Client: A lone tyrosine stands out at this site. What surrounds it?

Consultant: It sits on a helix, followed by a loop and flanked by strands, in a DUF1659 domain-containing protein from Anaeromicrobium. Every structure and binding effect here is inferred by computation, not observed.

Client: The target sequence is: MINMAVTSQSKSTKFKIVYSLGLDKDGKEVKKTKTYSNLKHNASNEDVYAVASSLIGLQSNTALEVAKLNESELISE

The starting antibody Fv, numbered sequentially along each chain, is: VH: QVQLQQSAAELARPGASVKMSCKASGYIFPGDHIHWIKQRPGQGLEWIGYILPALGLTEYNQKFRDKTTLTADKSSSTAYMQLSSLTSEDSAVYYCARETVIGGALGYWGQGTLVTVSA VL: QAVVTQESALTTSPGETVTLTCRSSTGISPGDISINWVQEKPDHLFTGLIGGVSYRIPGVPARFSGSLIGDKAALTITGAQTEDEAIYFCALRHKGIRVFGGGTKLTVL

Predicted structure:
Amino acid sequence: MINMAVTSQSKSTKFKIVYSLGLDKDGKEVKKTKTYSNLKHNASNEDVYAVASSLIGLQSNTALEVAKLNESELISE
Amino acid sequence: QVQLQQSAAELARPGASVKMSCKASGYIFPGDHIHWIKQRPGQGLEWIGYILPALGLTEYNQKFRDKTTLTADKSSSTAYMQLSSLTSEDSAVYYCARETVIGGALGYWGQGTLVTVSA
Amino acid sequence: QAVVTQESALTTSPGETVTLTCRSSTGISPGDISINWVQEKPDHLFTGLIGGVSYRIPGVPARFSGSLIGDKAALTITGAQTEDEAIYFCALRHKGIRVFGGGTKLTVL
Repeated sequence: MINMAVTSQSKSTKFKIVYSLGLDKDGKEVKKTKTYSNLKHNASNEDVYAVASSLIGLQSNTALEVAKLNESELISE
Repeated sequence: QVQLQQSAAELARPGASVKMSCKASGYIFPGDHIHWIKQRPGQGLEWIGYILPALGLTEYNQKFRDKTTLTADKSSSTAYMQLSSLTSEDSAVYYCARETVIGGALGYWGQGTLVTVSA
Repeated sequence: QAVVTQESALTTSPGETVTLTCRSSTGISPGDISINWVQEKPDHLFTGLIGGVSYRIPGVPARFSGSLIGDKAALTITGAQTEDEAIYFCALRHKGIRVFGGGTKLTVL
């Protein structure tokens, strides 16, 4: 039997915080993204959010976005 | 929607302690910082500190570090502030306020708890 | 620690544009862009208006806007209304703590 399935395998979980650095001379938001890796692939949304919230609290820039990033490898068998 | 309901006014004597509460509803309580702010009559606002309930993390204004203890109970969505060794300088209205992660806004405030310290 | 200074009082009229300012003794740098504007109405009714520099909290009327003007934070009320008569506090975040200004009493006549 030939195996025709494509499966996925969880590879990594990261999160990012998008910070405001203020406005440029044209009044547009200047953004900086920090990505944090080395999370366990099973980290909960609540735990990631709490860690992100704590990191935001230790610095002065305004957070504009918090996102959890999941990467999976697609495998043809 | 978002509501912060604070406990009733306190009348205390010098040297005593009081513990007040701030019960939150209408949002995901553990993930947002709860700030505490002092207002004396005719005075401005003084920032006391915050707690992040999800992690139990606190930061204090150094002026209040030996005066206050901030705690939270995630299961009841309630933050607490204890004031110790009360003096007349502690007579004030105390507010809790929610800071959102996005925007860093102190958008939602409790109604305040009046503390009166009298001999 | 920073000293945050606001006008003590301002007077405006309905329909006018008024700008309140907030200055830090240490200046406002890119790392201090978390600036709150808060409104106090009678009976200790506090409502947040602005976070970050210009983030208007959902439900806050569009006539309220936040900005930076030089080394100051500013709250502008475009087309002031009589219900805008209140005390306005700014707070900036400095090294993990918040520092409130003394508040501006806005009178709308």

Where does it sit?

Consultant: VH covers the target's helix around Y49 and S53, and its CDR-H3 reaches A63 to E65. VL meets the helix end and the Q59 to T62 loop.

Client: VH Y50 grazes target G57, VL S34 hydrogen-bonds to T62, and VL R93 to the backbone of I56, G57 and Q59. Do VH Y50L, VL S34A and VL R93I make a better or worse binder?

Consultant: A worse one, as predicted. Those hydrogen bonds vanish, and neither L50 nor I93 keeps steady contact. Greasy side chains probably cannot satisfy this polar stretch.

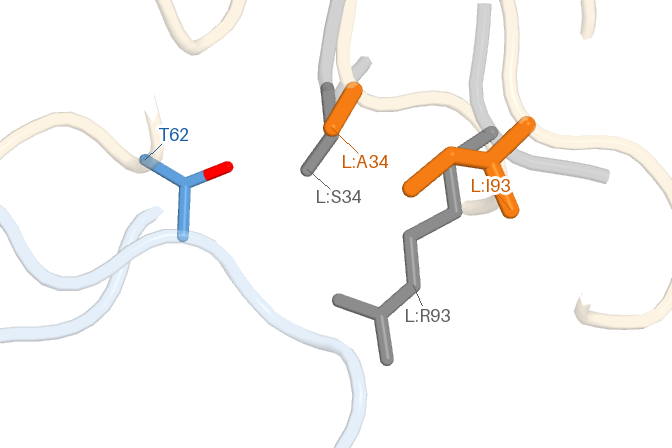
VL R93I and S34A near target T62, with the old binder overlaid on the new pose, old side chains gray, new ones orange and target residues blue. These views use one predicted model apiece and draw its polar contacts as dashes; only those that persist from model to model count as bonds in the text.

Client: In CDR-L1, VL G31 brushes target S60 and N61, while VL S34 bonds to T62. Do VL G31D and S34D strengthen binding?

Consultant: No, predicted binding gets far weaker. The model cannot place the binder reliably, so contacts offer no explanation. Burying acids against an uncharged loop may be costly.

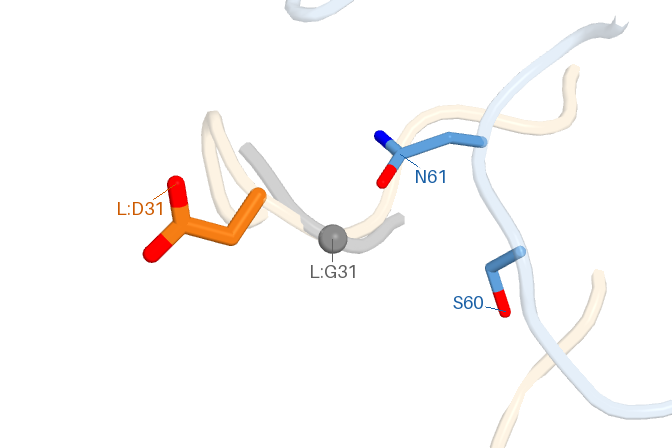
VL G31D near target S60 and N61.

Client: VH G31 bonds through its backbone to target S53, VH L57 skims S54, and VH I102 rests on L64 and E65. How does the variant with VH G31S, L57W and I102M stack up against the running best?

Consultant: Far behind in the predictions, with no trustworthy pose. Crowding is possible, but no single edit can be blamed.

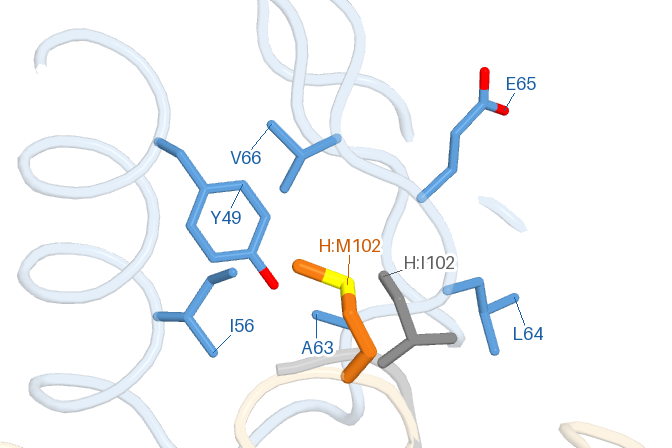
VH I102M beside target Y49, I56 and A63 to V66.

Client: VH D32 hydrogen-bonds to target Y49; VH P30 and VL Y55 have no steady contact. Give me a call on VH P30T, VH D32Y and VL Y55F: keep, cut or indifferent?

Consultant: Cut; modelled binding worsens. Y32 lies against target Y49, A50 and S53, but its hydrogen bond is gone, and VH L52 leaves S53. The larger ring may shift the binder along the helix.

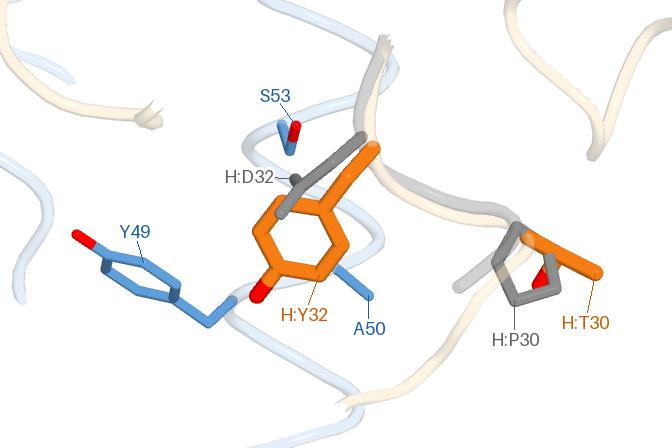
VH D32Y and P30T near target Y49, A50 and S53, with the old binder overlaid on the new pose.

Client: VL S54, in CDR-L2, has no lasting target contact. Would VL S54R hold the target more firmly?

Consultant: Yes, more firmly by prediction, and it becomes the running best. Arginine leans on target L23 and forms a salt bridge with E29. Neighbouring VL Y55 now bonds to E29 and meets T62 and L64. The long, positive side chain apparently bridges a gap serine could not.

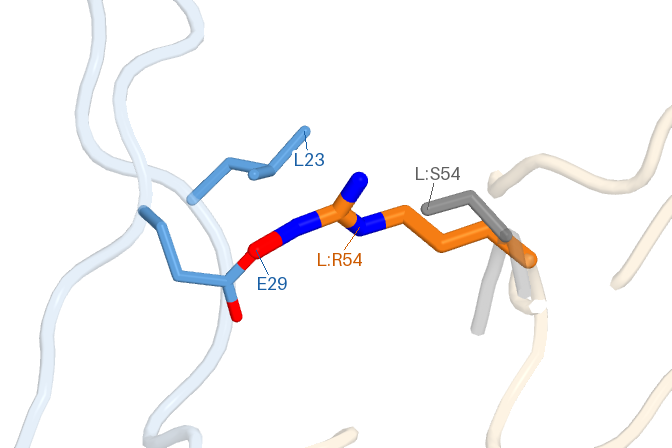
VL S54R with target L23 and E29.

Client: VH G103 pairs backbones with target A63, and VL I33 grazes S60. VL K95 lies against Q59, its backbone bonding to S60. Do VH G103Y, VL I33H and VL K95G make a better or worse binder?

Consultant: A better one, as computed, so all carry forward. Y103 keeps the pairing and covers target L64, H33 still grazes S60, and G95 retains its backbone bond. VH Y50 gains a bond to the G57 backbone. Shielding the leucine plausibly helps, though the credit is shared.

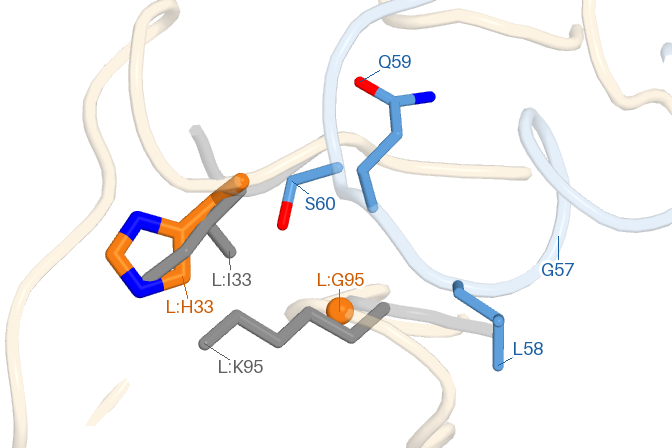
VL K95G and I33H beside target G57 to S60.

Client: VH L55 touches target A50, and VH V101 sits on Y49 and S53. Do VH L55Q and V101I strengthen binding?

Consultant: No, it is expected to weaken. Q55 still meets A50, and I101 additionally reaches target A52, I56 and V66, but VH Y50 loses its G57 bond. Extra bulk may disturb the fit, or glutamine may suit the nonpolar alanine poorly.

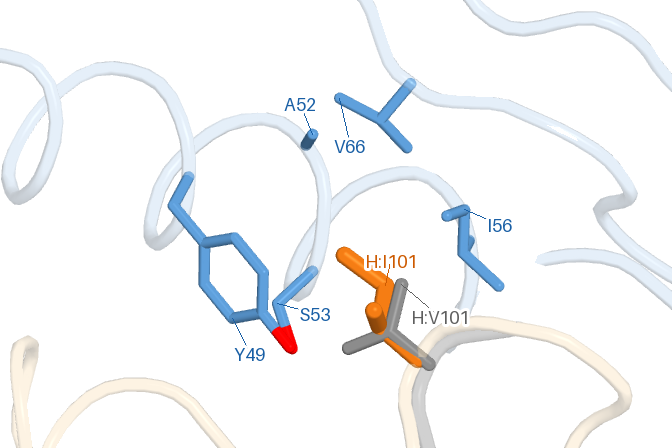
VH V101I among target Y49, A52, S53, I56 and V66.

Client: With VH L55 on target A50 and VL G31 just reaching N61, how do VH L55M and VL G31R compare with the running best?

Consultant: Roughly level in the model, so neither is kept. Methionine preserves the A50 contact. R31 meets target L21 and bonds through its backbone to N61, while VL R54 loses a bond to S20. Gains and losses may cancel.

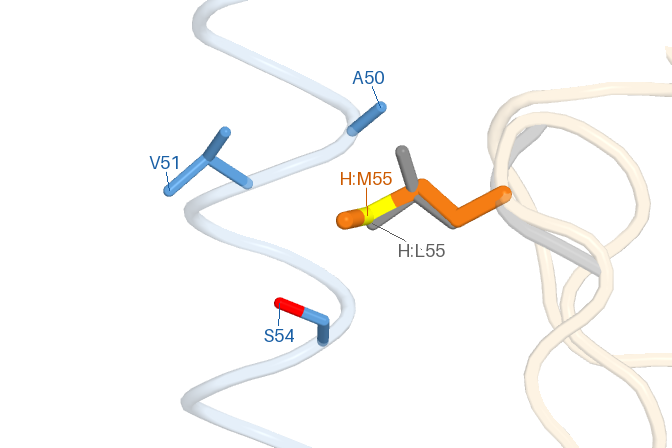
VH L55M near target A50, V51 and S54.

Client: VL Y55 bonds to target E29 and covers T62 and L64. VL R93 bonds to the I56 and Q59 backbone, and VL H94 brushes S60. Keep, cut or indifferent on VL Y55L, R93Q and H94L?

Consultant: Cut; predicted binding worsens greatly. L55 hardly reaches T62 and L64 and drops E29. Q93 holds Q59 and meets S60 but releases I56, while L94 stays marginal. Loosening both VL footholds together could explain it.

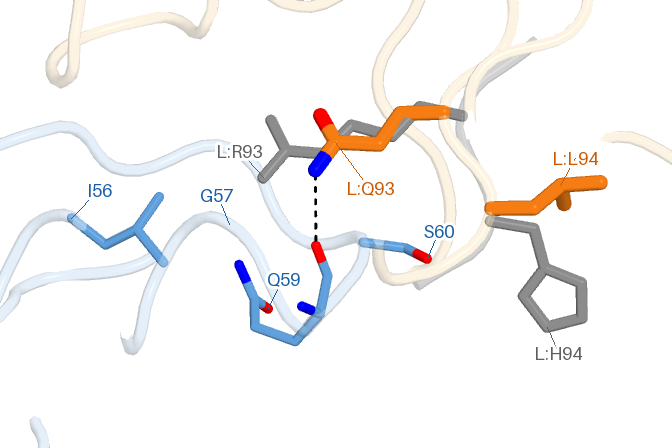
VL R93Q and H94L near target I56, G57, Q59 and S60.

Client: VL Y55 and R93 have those same contacts, and VH G31 its backbone bond to target S53. Would VH G31A, VL Y55F and VL R93K give a firmer hold?

Consultant: No, about as firm as before in the model, so none is kept. A31 adds contact with target Y49. F55 still covers T62 and L64 without the E29 bond, and K93 only skims the loop. The ring may matter more than its hydroxyl, unless alanine masks a loss.

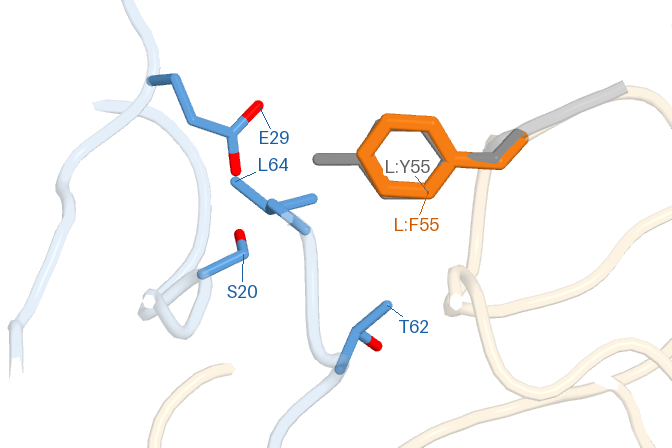
VL Y55F with target S20, E29, T62 and L64.

Client: VH H33 bonds to target S53, VH Y103 engages A63 and L64, and VL G52 grazes T62. Better or worse with VH H33K, VH Y103T and VL G52N?

Consultant: Predicted far worse, and the pose is too uncertain to show why. Glycine is tolerated at VH 103 in the starting design, so losing the ring seems an incomplete explanation.

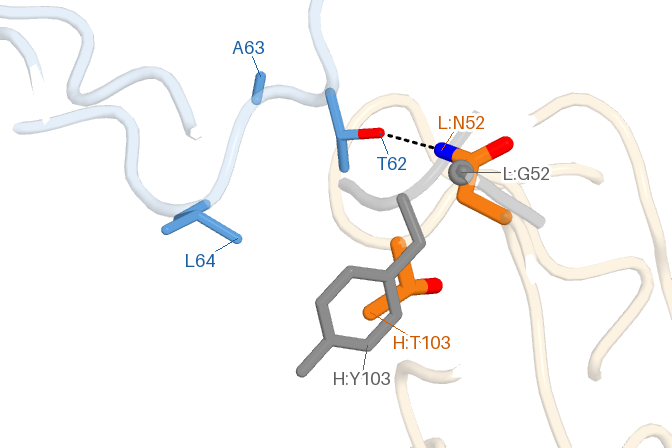
VH Y103T and VL G52N near target T62, A63 and L64.

Client: VL G95 offers its backbone to target S60. Does VL G95F strengthen binding?

Consultant: No, computed binding stays about the same, and glycine remains. Phenylalanine keeps that bond and settles against target L58 and Q59, but VH Y50 loses its G57 bond. Lysine, glycine and phenylalanine all bond to S60, suggesting the backbone does the work.

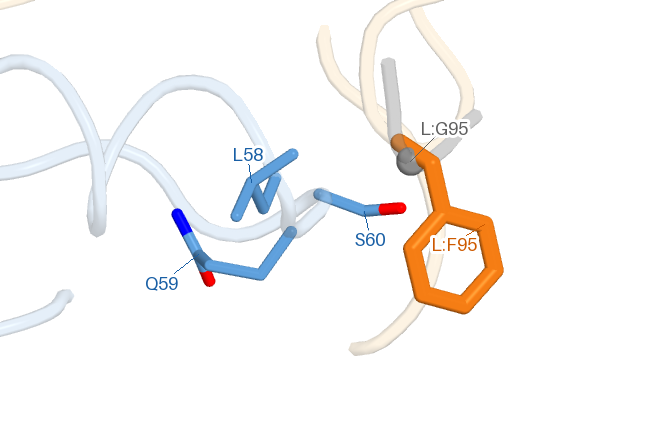
VL G95F beside target L58, Q59 and S60.

Client: VH V101 rests on target Y49 and S53, VL R93 bonds to the I56 and Q59 backbone, and VL G96 skims G57 and L58. Where do VH V101R, VL R93K and VL G96P stand against the running best?

Consultant: Behind it, by prediction. R101 bonds to Y49 and reaches I56, K93 bonds to the G57 and Q59 backbone, and P96 meets L58. These contacts don't explain the decline; burying a charge or stiffening CDR-L3 might.

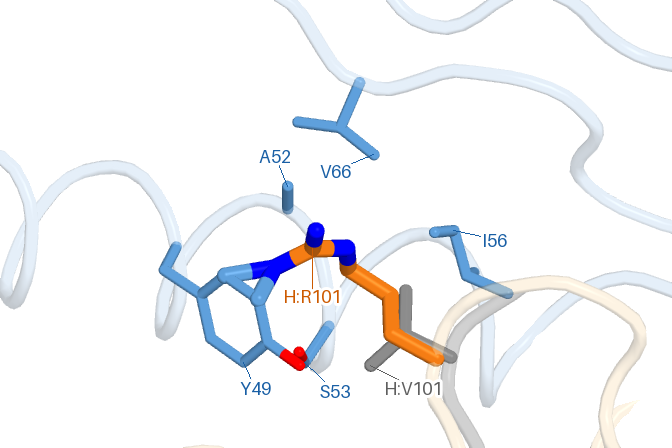
VH V101R among target Y49, A52, S53, I56 and V66.

Client: VH G31 and VL D32 bond through their backbones to target S53 and S60 respectively. What is your call on VH G31A with VL D32G?

Consultant: Keep; modelled binding improves, making this the running best. A31 retains its bond and touches target Y49. G32 lets go of S60, but VL S34 pairs backbones with it, and VL G31 bonds to N61. Glycine may let CDR-L1 settle closer, though neither edit is isolated.

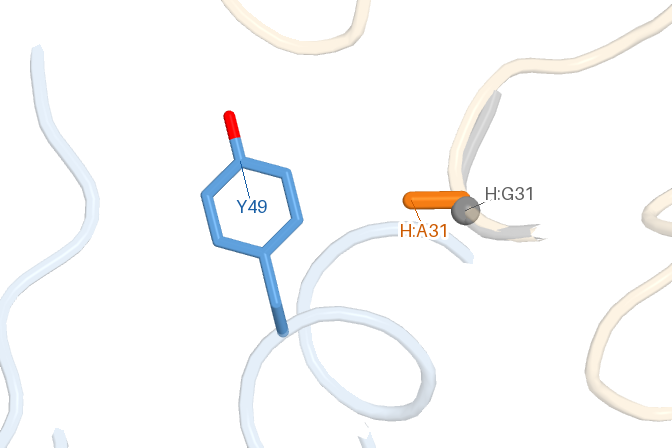
VH G31A against target Y49.

Client: VH P30 has no steady contact, and VL G31 has that backbone bond to target N61. Would VH P30T and VL G31S grip more firmly?

Consultant: No, the predicted grip is about the same, so neither is kept. T30 stays clear of the target. S31 keeps its bond and meets L21, but VL R93 loses one to the N61 backbone, perhaps an even trade.

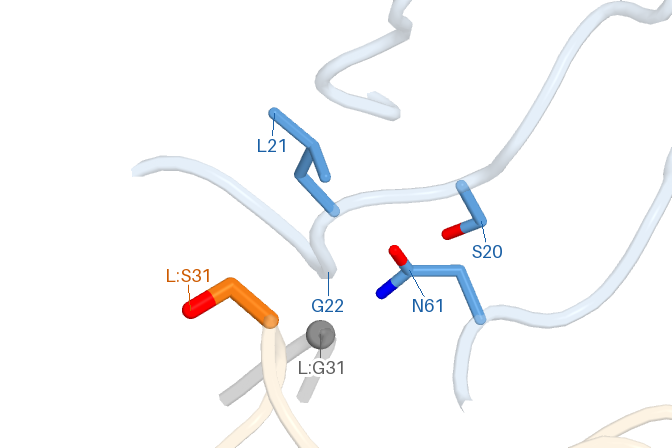
VL G31S near target S20, L21, G22 and N61.

Client: Which design is best overall?

Consultant: The one carrying VH G31A and G103Y with VL D32G, I33H, S54R and K95G. It is predicted to bind far better than the start, with a confidently modelled interface: VH: QVQLQQSAAELARPGASVKMSCKASGYIFPADHIHWIKQRPGQGLEWIGYILPALGLTEYNQKFRDKTTLTADKSSSTAYMQLSSLTSEDSAVYYCARETVIYGALGYWGQGTLVTVSA VL: QAVVTQESALTTSPGETVTLTCRSSTGISPGGHSINWVQEKPDHLFTGLIGGVRYRIPGVPARFSGSLIGDKAALTITGAQTEDEAIYFCALRHGGIRVFGGGTKLTVL

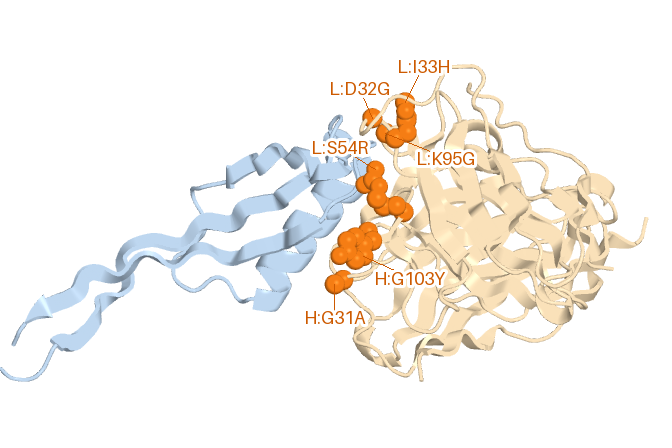
The final complex, with the target pale blue, the binder pale orange and side chains differing from the start as orange spheres.

Client: So what does this target want?

Consultant: The predictions favor arginine at VL 54 facing target E29 and L23, the only gain traced to one edit. They favor aromatic rings at VL 55 and VH 103 over L64, alongside VH I102, and compact nonpolar side chains at VH 31 and 101 against Y49, with VH L52 and L55 along the helix.

Target I56 to A63 calls for hydrogen bonds, largely to its backbone, from VH Y50 and Y103 and VL G31, S34, R93 and G95. Lysine at VL 93 can be tolerated.

On evidence from combined edits, the predictions discourage added acids at VL 31 and 34, aliphatic replacements at VL 55 and 93, and extra bulk at VH 32 and 101. More contact alone often brings no predicted gain.